The target was a CopG family transcriptional regulator from Cyanophyceae.

Target sequence: MKQSTKNALNRAYVSLQRIVNELYREVDKAVDNGDYADVSLLEARAERLFEEAEAIIVVIAEQENGR

Starting antibody Fv, with heavy (HC) and light (LC) chains each numbered sequentially: VH: EVQLVQSGAEVKKPGSSVKVSCKASGYTFNRYAISWVRQAPGQGLEWMGEIIPALDIPYYAQKFQGRVTITADESTSTAYMELSSLRSEDTAVYYCARPASLTDPDGLYWGQGTLVTVSS VL: NFMLTQPHSVSESPGKTVTISCTRSSGNIRALFLQWYQQRPGSAPTTVIYRGSDRPSGVPDRFSGSIDSSSNSASLTISGLKTEDEADYYCQSYDFDRRSDVFGGGTKLTVL

This is the structural model for those sequences.
């Protein structure tokens, strides 16, 4: 894997983690406001994006291991 | 089987540094984070930081920012934690751990621990 | 930043059930990022619950985890207590703002 590709995937990982954090902050606001439908919606999106961020680690590891 | 084998106990003087190693085996080293957790005598667990070897990105607890350095050597499947400017309150057992991941939830493992004693 | 508060100690008789609480001080408790560790004296910790309620392989089903959103807390429940369950128990979560793990203070379980 080229270093420029790895750098792009690293940046994608960092950006996704920031977005996940922003969504969890919105979950906390929704809990404070009693907006429990919004809590469920925001949590589901945050969890999916967290999973995608972890998938980036797997992709980088597989490419570096040649497998 | 997954193993995390740490370096041996150390006795250090105040103001010095210590570097603890954690050699991983039985799994794909660079795919999982390695965390460092310490436990002072009679105290609870304290997270120090982690690294994801495939990304080469360390994260540090604010308390240790500036004193701790966490690295990984993929060629030897070994993670390292270095703590500088040692004080007597840094006397603790230091653990490395591989946290559970979404793809291997049964795979949380801890090293055997490394006692670091800081005394004059 | 937030804290996880656990009772300092709990005790119960063999064969009975004990529950250990873990309360998050601010922000919402999140099952996906909630683990429980057991530490016997002189040993490294081991995971008994992850993601709020999941058990790793080899952990008996008498260990269970739950989340109570109304009290912003997690619970570890151990039924059919055995003397071998006497240990320290820690909850752990993740602080997204600080990108760090947070441990509870630990609970000493005594089996009488």
């Amino acid at each position: 894997m080229k270093q420029s590709t790895k750098n792009a995937l690293n940046r994608a990982y960092v950006s996704l983690q920031r977005i996940v954090n922003e969504l969890y902050r919105e979950v906390d606001k929704a809990v404070d406001n009693g907006d429990y439908a919004d809590v469920s919606l925001l949590e589901a999106r945050a969890e999916r994006l967290f999973e995608e961020a972890e998938a980036i680690i797997v992709v980088i590891a597989e490419q570096e291991n040649g497998r | 089987e997954v193993q995390l084998v740490q370096s041996g106990a150390e006795v250090k003087k105040p103001g010095s540094s210590v570097k603890v190693s954690c050699k991983a085996s039985g799994y794909t080293f660079n795919r999982y984070a390695i965390s460092w957790v310490r436990q002072a005598p009679g105290q609870g667990l304290e997270w120090m930081g982690e690294i994801i070897p495939a990304l080469d990105i360390p994260y540090y607890a604010q308390k240790f920012q500036g004193r701790v350095t966490i690295t990984a050597d993929e060629s030897t499947s070994t993670a390292y934690m270095e703590l500088s400017s040692l004080r007597s309150e840094d006397t603790a057992v230091y653990y490395c751990a591989r946290p559970a991941s979404l793809t291997d939830p049964d795979g949380l493992y801890w090293g055997q621990g490394t006692l670091v004693t800081v005394s004059s | 930043n937030f804290m996880l508060t656990q009772p300092h100690s709990v005790s119960e008789s063999p064969g009975k059930t004990v529950t250990i609480s873990c309360t998050r001080s601010s922000g919402n408790i999140r099952a996906l990022f909630l683990q429980w560790y057991q530490q016997r004296p002189g040993s490294a910790p081991t995971t008994v619950i992850y993601r709020g309620s999941d058990r790793p392989s080899g952990v008996p089903d008498r260990f269970s985890g739950s989340i109570d959103s109304s009290s912003n807390s997690a619970s570890l429940t151990i039924s059919g207590l055995k003397t071998e369950d006497e240990a320290d128990y820690y909850c752990q979560s993740y602080d997204f703002d600080r990108r760090s793990d947070v441990f509870g203070g630990g609970t000493k379980l005594t089996v009488l």

All structures here were modeled rather than measured, so every effect on binding is a prediction.

## Design 1: HC 59 and LC 30

With HC Tyr59→Leu and LC Arg30→Ile, computed binding went down, and the starting design remained the current lead. In CDR-L1, isoleucine kept the arginine's contact with target Tyr24 but could not replace its salt bridge to target Asp28. In CDR-H2, position 59 lost a faint contact with target Tyr13, and HC Leu55 came away from target Ile57. The salt bridge was a plausible cost, although either substitution could have contributed.

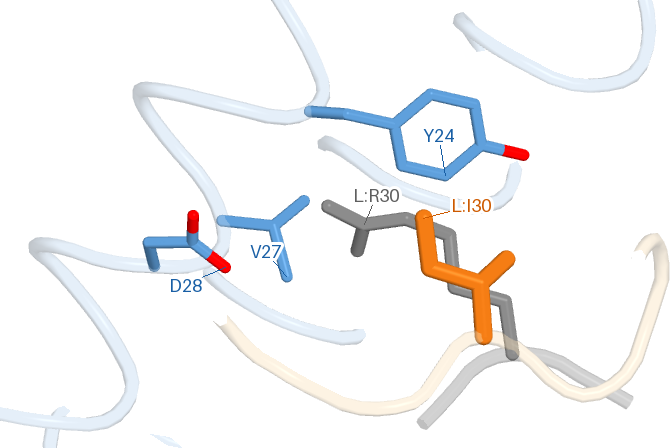
LC Arg30→Ile beside target Tyr24, Val27 and Asp28, with the old side chain gray, the new one orange and target residues blue. These views use one predicted model apiece and draw its polar contacts as dashes; only those that persist from model to model count as bonds in the text.

## Design 2: HC 54 and HC 108

HC Ala54→Val with HC Leu108→Asp left predicted binding about the same, and neither was kept. Valine in CDR-H2 preserved the backbone hydrogen bond to target Lys6 while trading contact with target Ala61 for Ile60. HC 108, in CDR-H3, had no stable contact in either form. HC Asn30 lost contact with target Ala61, and HC Leu102 its backbone hydrogen bond to target Glu54, without an evident net penalty.

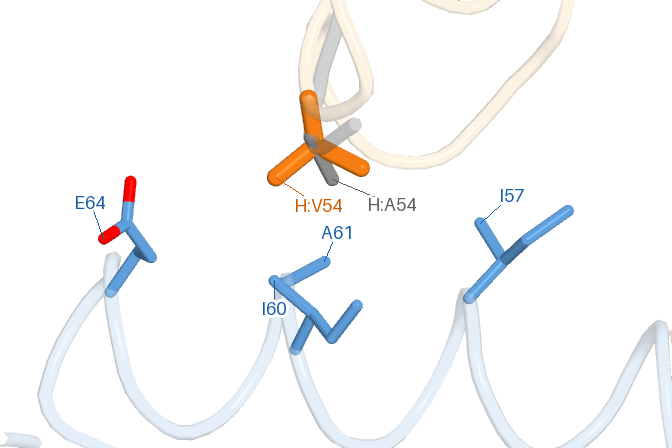
HC Ala54→Val near target Ile57, Ile60, Ala61 and Glu64.

## Design 3: HC 55 and LC 96

The pair HC Leu55→Trp and LC Phe96→Asp was strongly disfavored by the calculation. In the current lead, the CDR-H2 leucine lay against target Tyr13 and Ile57, and the CDR-L3 phenylalanine sat among target Val20, Asn21, Tyr24 and Phe50. The variant could not be placed reliably on the target. Excess bulk at the first site, or a charge in the largely nonpolar second, could have been responsible.

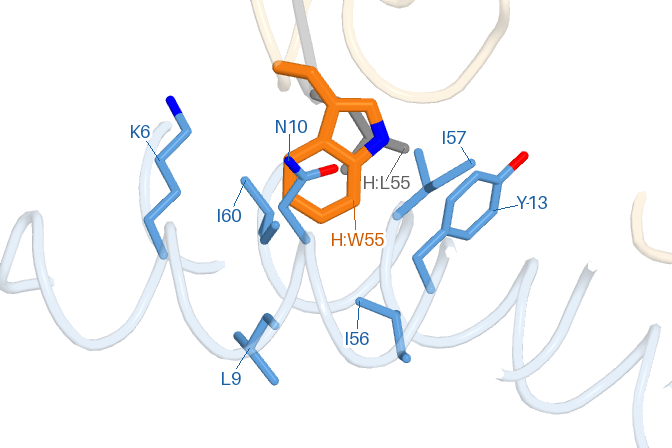
HC Leu55→Trp among target residues including Asn10, Tyr13, Ile57 and Ile60.

## Design 4: HC 55

On its own, HC Leu55→Lys was predicted to diminish binding sharply. The model gave no trustworthy bound arrangement, so lysine's contacts were unknown. The surface formed by target Tyr13 and Ile57 probably suited a compact hydrocarbon side chain and offered little to compensate for burying a charge.

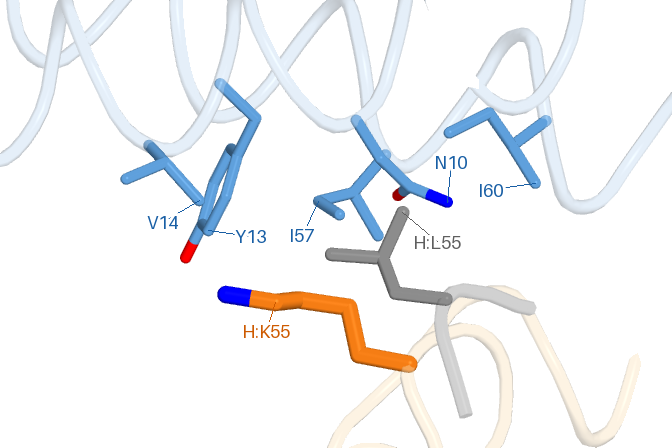
HC Leu55→Lys beside target Asn10, Tyr13, Val14, Ile57 and Ile60.

## Design 5: HC 54

HC Ala54→Leu came out far behind the current lead in the prediction. Alanine had rested against target Ala61, with its backbone hydrogen-bonded to target Lys6, whereas the leucine variant had no dependable placement. Since valine had been tolerated in Design 2, a size limit next to the target helix seemed likely.

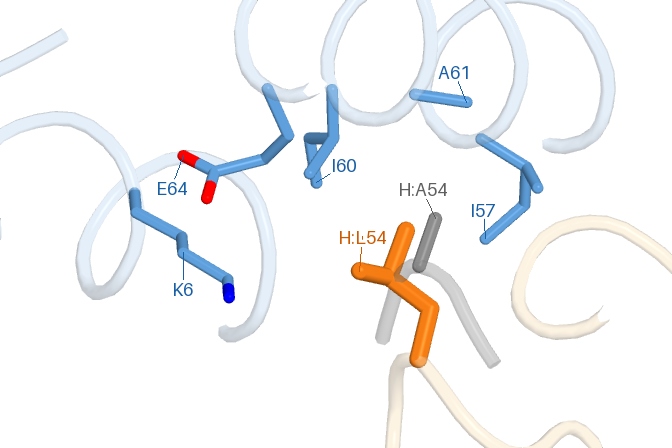
HC Ala54→Leu with target Lys6, Ile57, Ile60, Ala61 and Glu64.

## Design 6: HC 52 and HC 59

Combining HC Ile52→Val and HC Tyr59→Val in CDR-H2 made little difference to computed binding, so the current lead stood. The shorter HC Val52 still reached target Ile57, while HC Val59 gave up a marginal contact with target Tyr13. The HC tyrosine thus appeared dispensable, which pointed indirectly to LC Arg30 as the more important loss in Design 1.

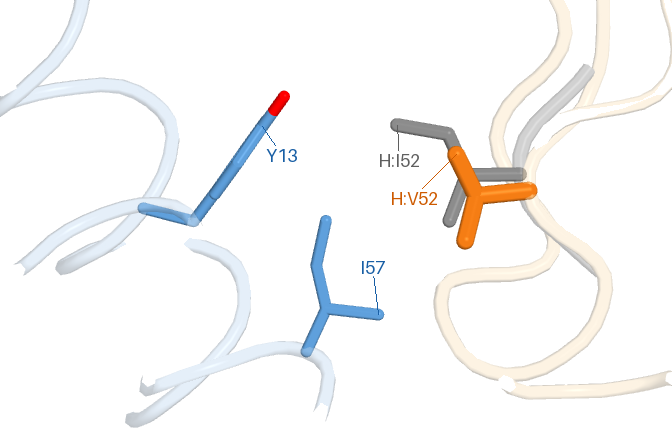
HC Ile52→Val next to target Tyr13 and Ile57.

## Design 7: LC 96

After LC Phe96→Arg, computed binding went down steeply. Arginine still touched target Val20, Asn21, Tyr24 and Phe50, and added hydrogen bonding to Asn21. Elsewhere, HC Thr103 gained contact with target Glu54, and LC Leu32 lost target Glu47. These contacts hardly explained so large a drop. Most likely, new hydrogen bonds could not repay the cost of putting a charged group where an aromatic ring had met nonpolar neighbors.

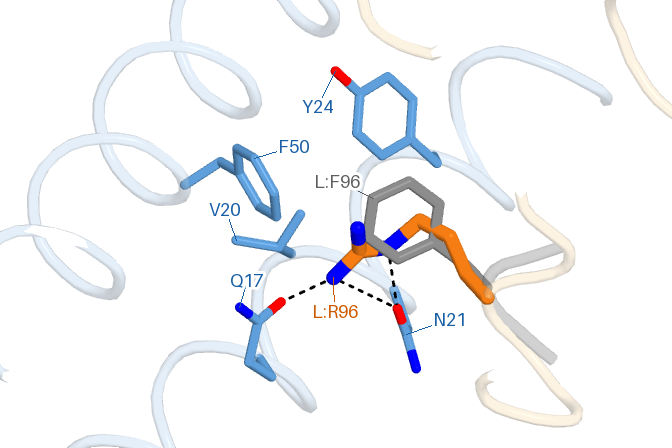
LC Phe96→Arg among target Gln17, Val20, Asn21, Tyr24 and Phe50.

## Design 8: HC 101 and LC 30

HC Ser101→Gly together with LC Arg30→Gly was heavily disfavored by the calculation. HC 101, in CDR-H3, only grazed target Glu54 before and after. LC Gly30, however, lost both the salt bridge to target Asp28 and the contact with target Tyr24 that isoleucine had preserved. That fitted a larger penalty than in Design 1, though glycine might also have loosened either loop.

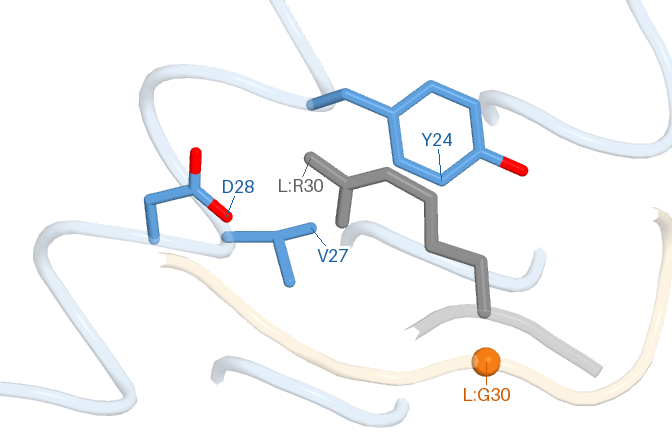
LC Arg30→Gly facing target Tyr24, Val27 and Asp28.

## Design 9: HC 101 and LC 28

HC Ser101→Arg and LC Asn28→Tyr were jointly predicted to boost binding, and this design became the current lead. The long arginine lay against target Glu54, which serine had scarcely reached, and brought positive charge to an acidic stretch. In CDR-L1, tyrosine retained the backbone hydrogen bond to target Asp28 and the contact with target Val31, but lost asparagine's hydrogen bond to target Glu43. The contacts suggested a benefit at HC 101, but neither substitution was tested alone.

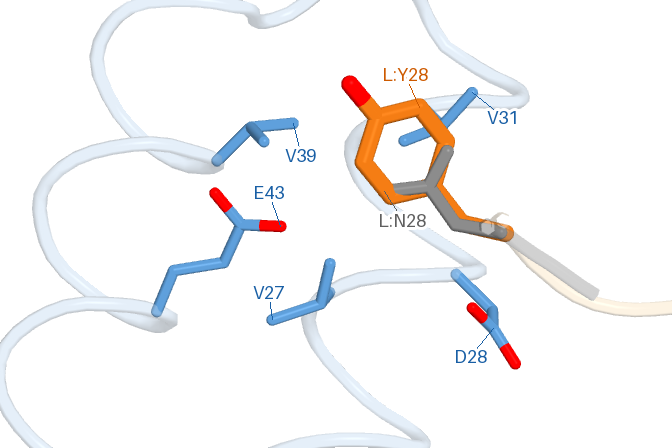
LC Asn28→Tyr near target Val27, Asp28, Val31, Val39 and Glu43.

## Design 10: HC 55 and LC 99

The design carrying HC Leu55→Asp and LC Arg99→Lys came out far behind in the prediction. In the current lead, HC Leu55 touched target Tyr13 and Ile57 and made a backbone hydrogen bond to target Asn10, while LC Arg99 in CDR-L3 merely brushed target Gln17. No reliable complex emerged for the variant. Given Design 4, a charge at HC 55 was a likelier cause than the conservative LC change.

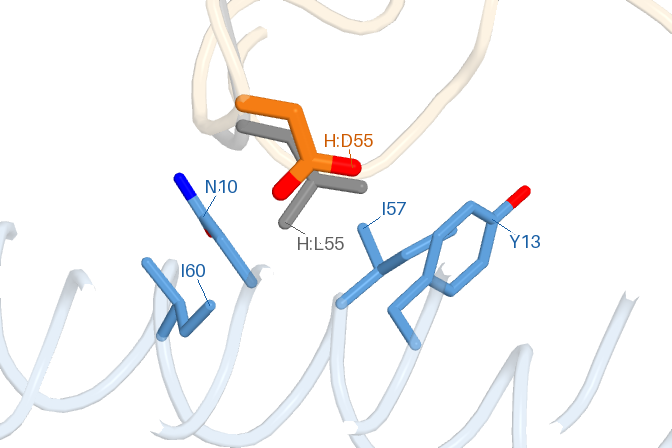
HC Leu55→Asp, overlaid on the earlier design's pose, with target Asn10, Tyr13, Ile57 and Ile60.

## Design 11: HC 58 and LC 28

With HC Pro58→Thr and LC Tyr28→Lys, computed binding went up, and both entered the current lead. Lysine kept the backbone hydrogen bond to target Asp28, extended the contact with target Val31 to Val27, Val39 and Glu43, and formed a salt bridge with that glutamate. Its hydrocarbon stem and charged tip appeared well matched to a valine patch bordered by an acid.

HC 58 made no lasting contact as either residue, but removing proline may have let CDR-H2 settle differently. HC Leu55 gained packing against target Asn10 and HC Ile57 against target Tyr13, while HC Ala54 left target Ala61. Either substitution could therefore have helped.

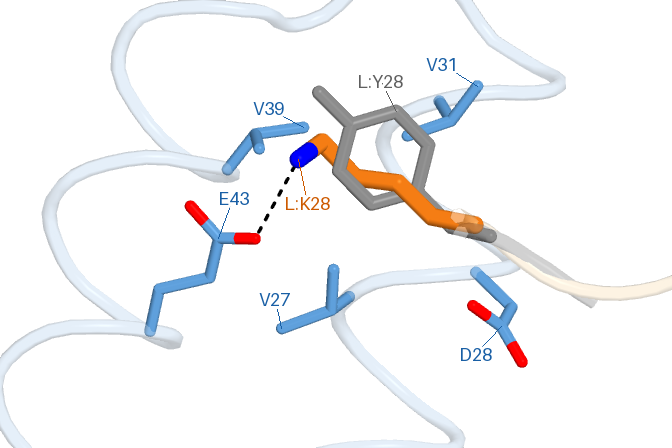
LC Tyr28→Lys with target Val27, Asp28, Val31, Val39 and Glu43.

## Design 12: LC 27

LC Gly27→Pro was predicted to diminish binding and was dropped. Both residues only skimmed target Asp28, but the neighboring LC Lys28 lost its contact with target Val27. Proline's restricted backbone may have distorted this part of CDR-L1.

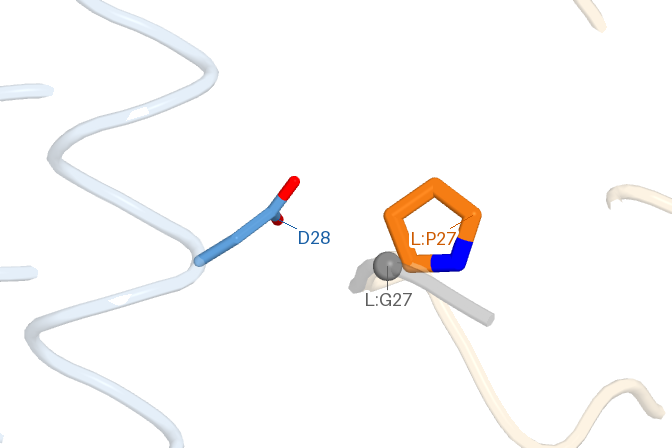
LC Gly27→Pro beside target Asp28.

## Design 13: HC 31 and HC 101

HC Arg31→Lys plus HC Arg101→Lys came out level with the current lead in the prediction and was not carried forward. In CDR-H1, lysine maintained the contact with target Ala61 and the salt bridge to target Glu62, and also leaned against that glutamate. HC Lys101 touched target Glu54 and Val58, as arginine had. Either long, basic side chain seemed adequate at these positions.

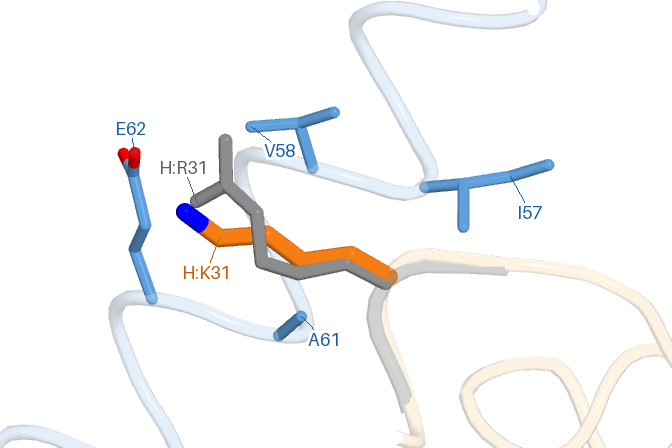
HC Arg31→Lys near target Ile57, Val58, Ala61 and Glu62.

## Design 14: HC 54

Tested alone, HC Ala54→Val left computed binding essentially unchanged, and alanine stayed. Valine added target Ala61 to the existing contact with target Ile60. HC Arg101 gained a salt bridge to target Glu54, while HC Arg31 lost its bridge to target Glu62. As in Design 2, there appeared to be room for valine but no net reward.

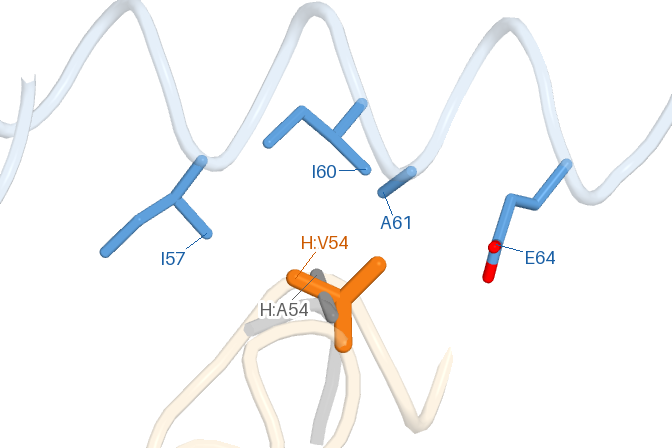
HC Ala54→Val alongside target Ile57, Ile60, Ala61 and Glu64.

## Design 15: HC 28 and HC 31

The CDR-H1 pair HC Thr28→Ile and HC Arg31→Lys was neither favored nor disfavored by the calculation, leaving the current lead in place. Threonine had made only glancing contact with target Asn65 and Arg67, whereas isoleucine rested against Asn65. Lysine touched target Val58 and Ala61 but lacked the salt bridge to target Glu62, and HC Arg101 gained one to target Glu54. These shifts may have been minor or may have canceled out.

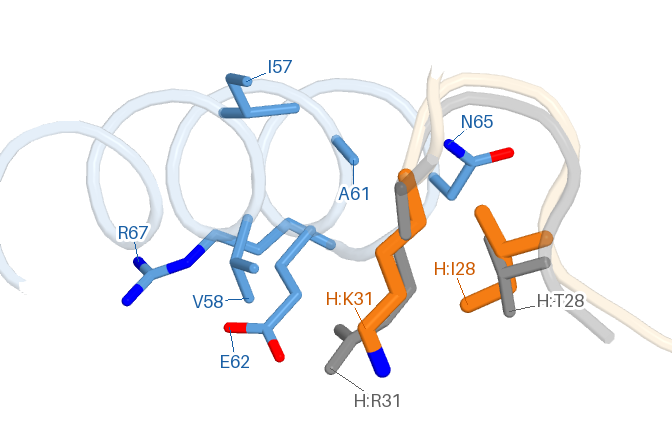
HC Thr28→Ile and HC Arg31→Lys with target residues including Val58, Ala61, Glu62, Asn65 and Arg67.

## Design 16: LC 32

LC Leu32→Lys came out ahead in the prediction and became the current lead. This CDR-L1 position lay against target Glu47 both before and after, and LC Arg30 gained a hydrogen bond to the backbone of target Tyr24. No salt bridge appeared for the lysine, but its positive charge plausibly suited the acidic surroundings better than leucine did.

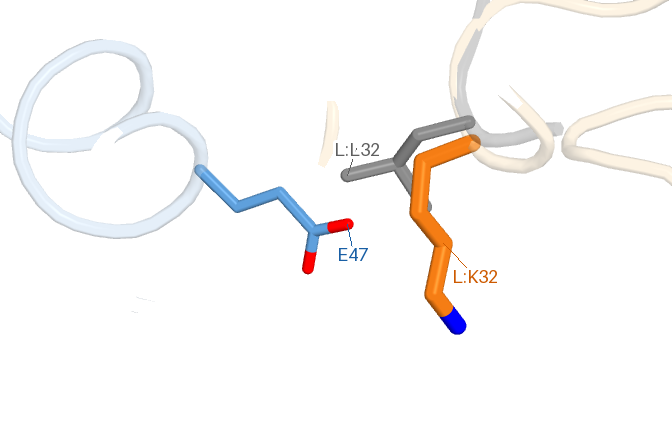
LC Leu32→Lys next to target Glu47.

## Design 17: LC 27

Following LC Gly27→Arg, computed binding held steady, and glycine was retained. Arginine turned a slight contact with target Asp28 into close packing and a salt bridge, but also approached the like-charged target Arg25. LC Lys28 lost packing against target Val27 and Glu43, as did HC Ile57 against target Tyr13. Repulsion and lost contacts may have offset the new bridge.

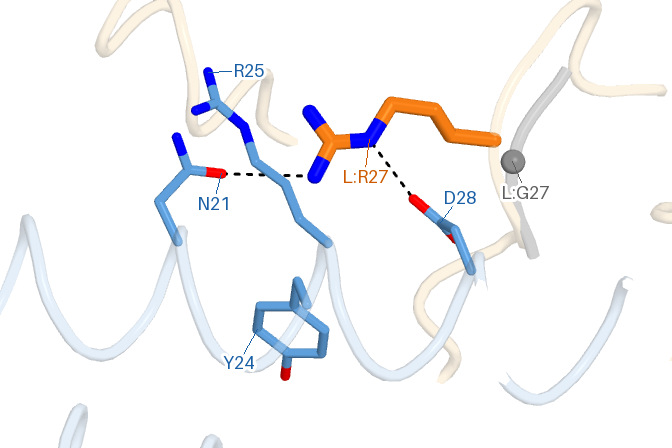
LC Gly27→Arg near target Asn21, Tyr24, Arg25 and Asp28.

## The resulting design

Design 16 was the best overall, with predicted binding far above that of the start. It carried HC Pro58→Thr, HC Ser101→Arg, LC Asn28→Lys (by way of tyrosine) and LC Leu32→Lys.

Final sequence: VH: EVQLVQSGAEVKKPGSSVKVSCKASGYTFNRYAISWVRQAPGQGLEWMGEIIPALDITYYAQKFQGRVTITADESTSTAYMELSSLRSEDTAVYYCARPARLTDPDGLYWGQGTLVTVSS VL: NFMLTQPHSVSESPGKTVTISCTRSSGKIRAKFLQWYQQRPGSAPTTVIYRGSDRPSGVPDRFSGSIDSSSNSASLTISGLKTEDEADYYCQSYDFDRRSDVFGGGTKLTVL

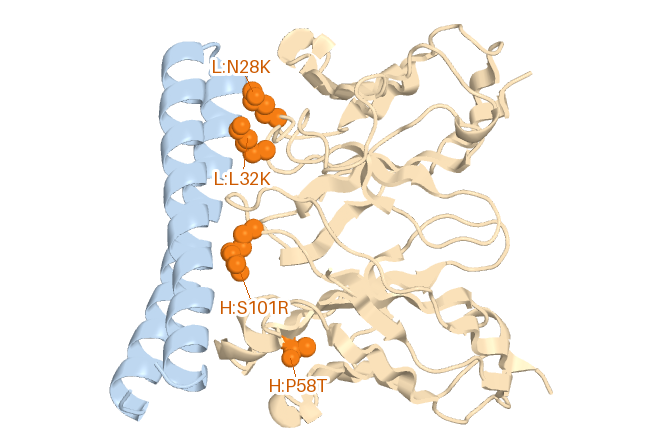
The whole final complex, with the target pale blue, the binder pale orange and side chains that differ from the start as orange spheres.

## What the predictions favored

On this helical target, the predictions favored keeping two hydrophobic anchors: HC Leu55 against target Tyr13 and Ile57, and LC Phe96 against target Val20, Tyr24 and Phe50. Beside the first, HC 54 suited a small side chain, alanine or valine.

Around these anchors, they favored long, basic side chains facing the target's acids: LC Lys28 at target Glu43 and the adjoining valines, LC Arg30 at target Asp28, LC Lys32 at target Glu47, and arginine or lysine at HC 101 by target Glu54. Only the gain from LC Lys32 was isolated. Support for the others, and for HC Thr58, came from paired substitutions. HC 28, 31 and 52 tolerated modest changes without predicted benefit.

The calculation disfavored designs with a charge or tryptophan at HC 55, a charge at LC 96, leucine at HC 54, proline at LC 27, or isoleucine or glycine in place of LC Arg30.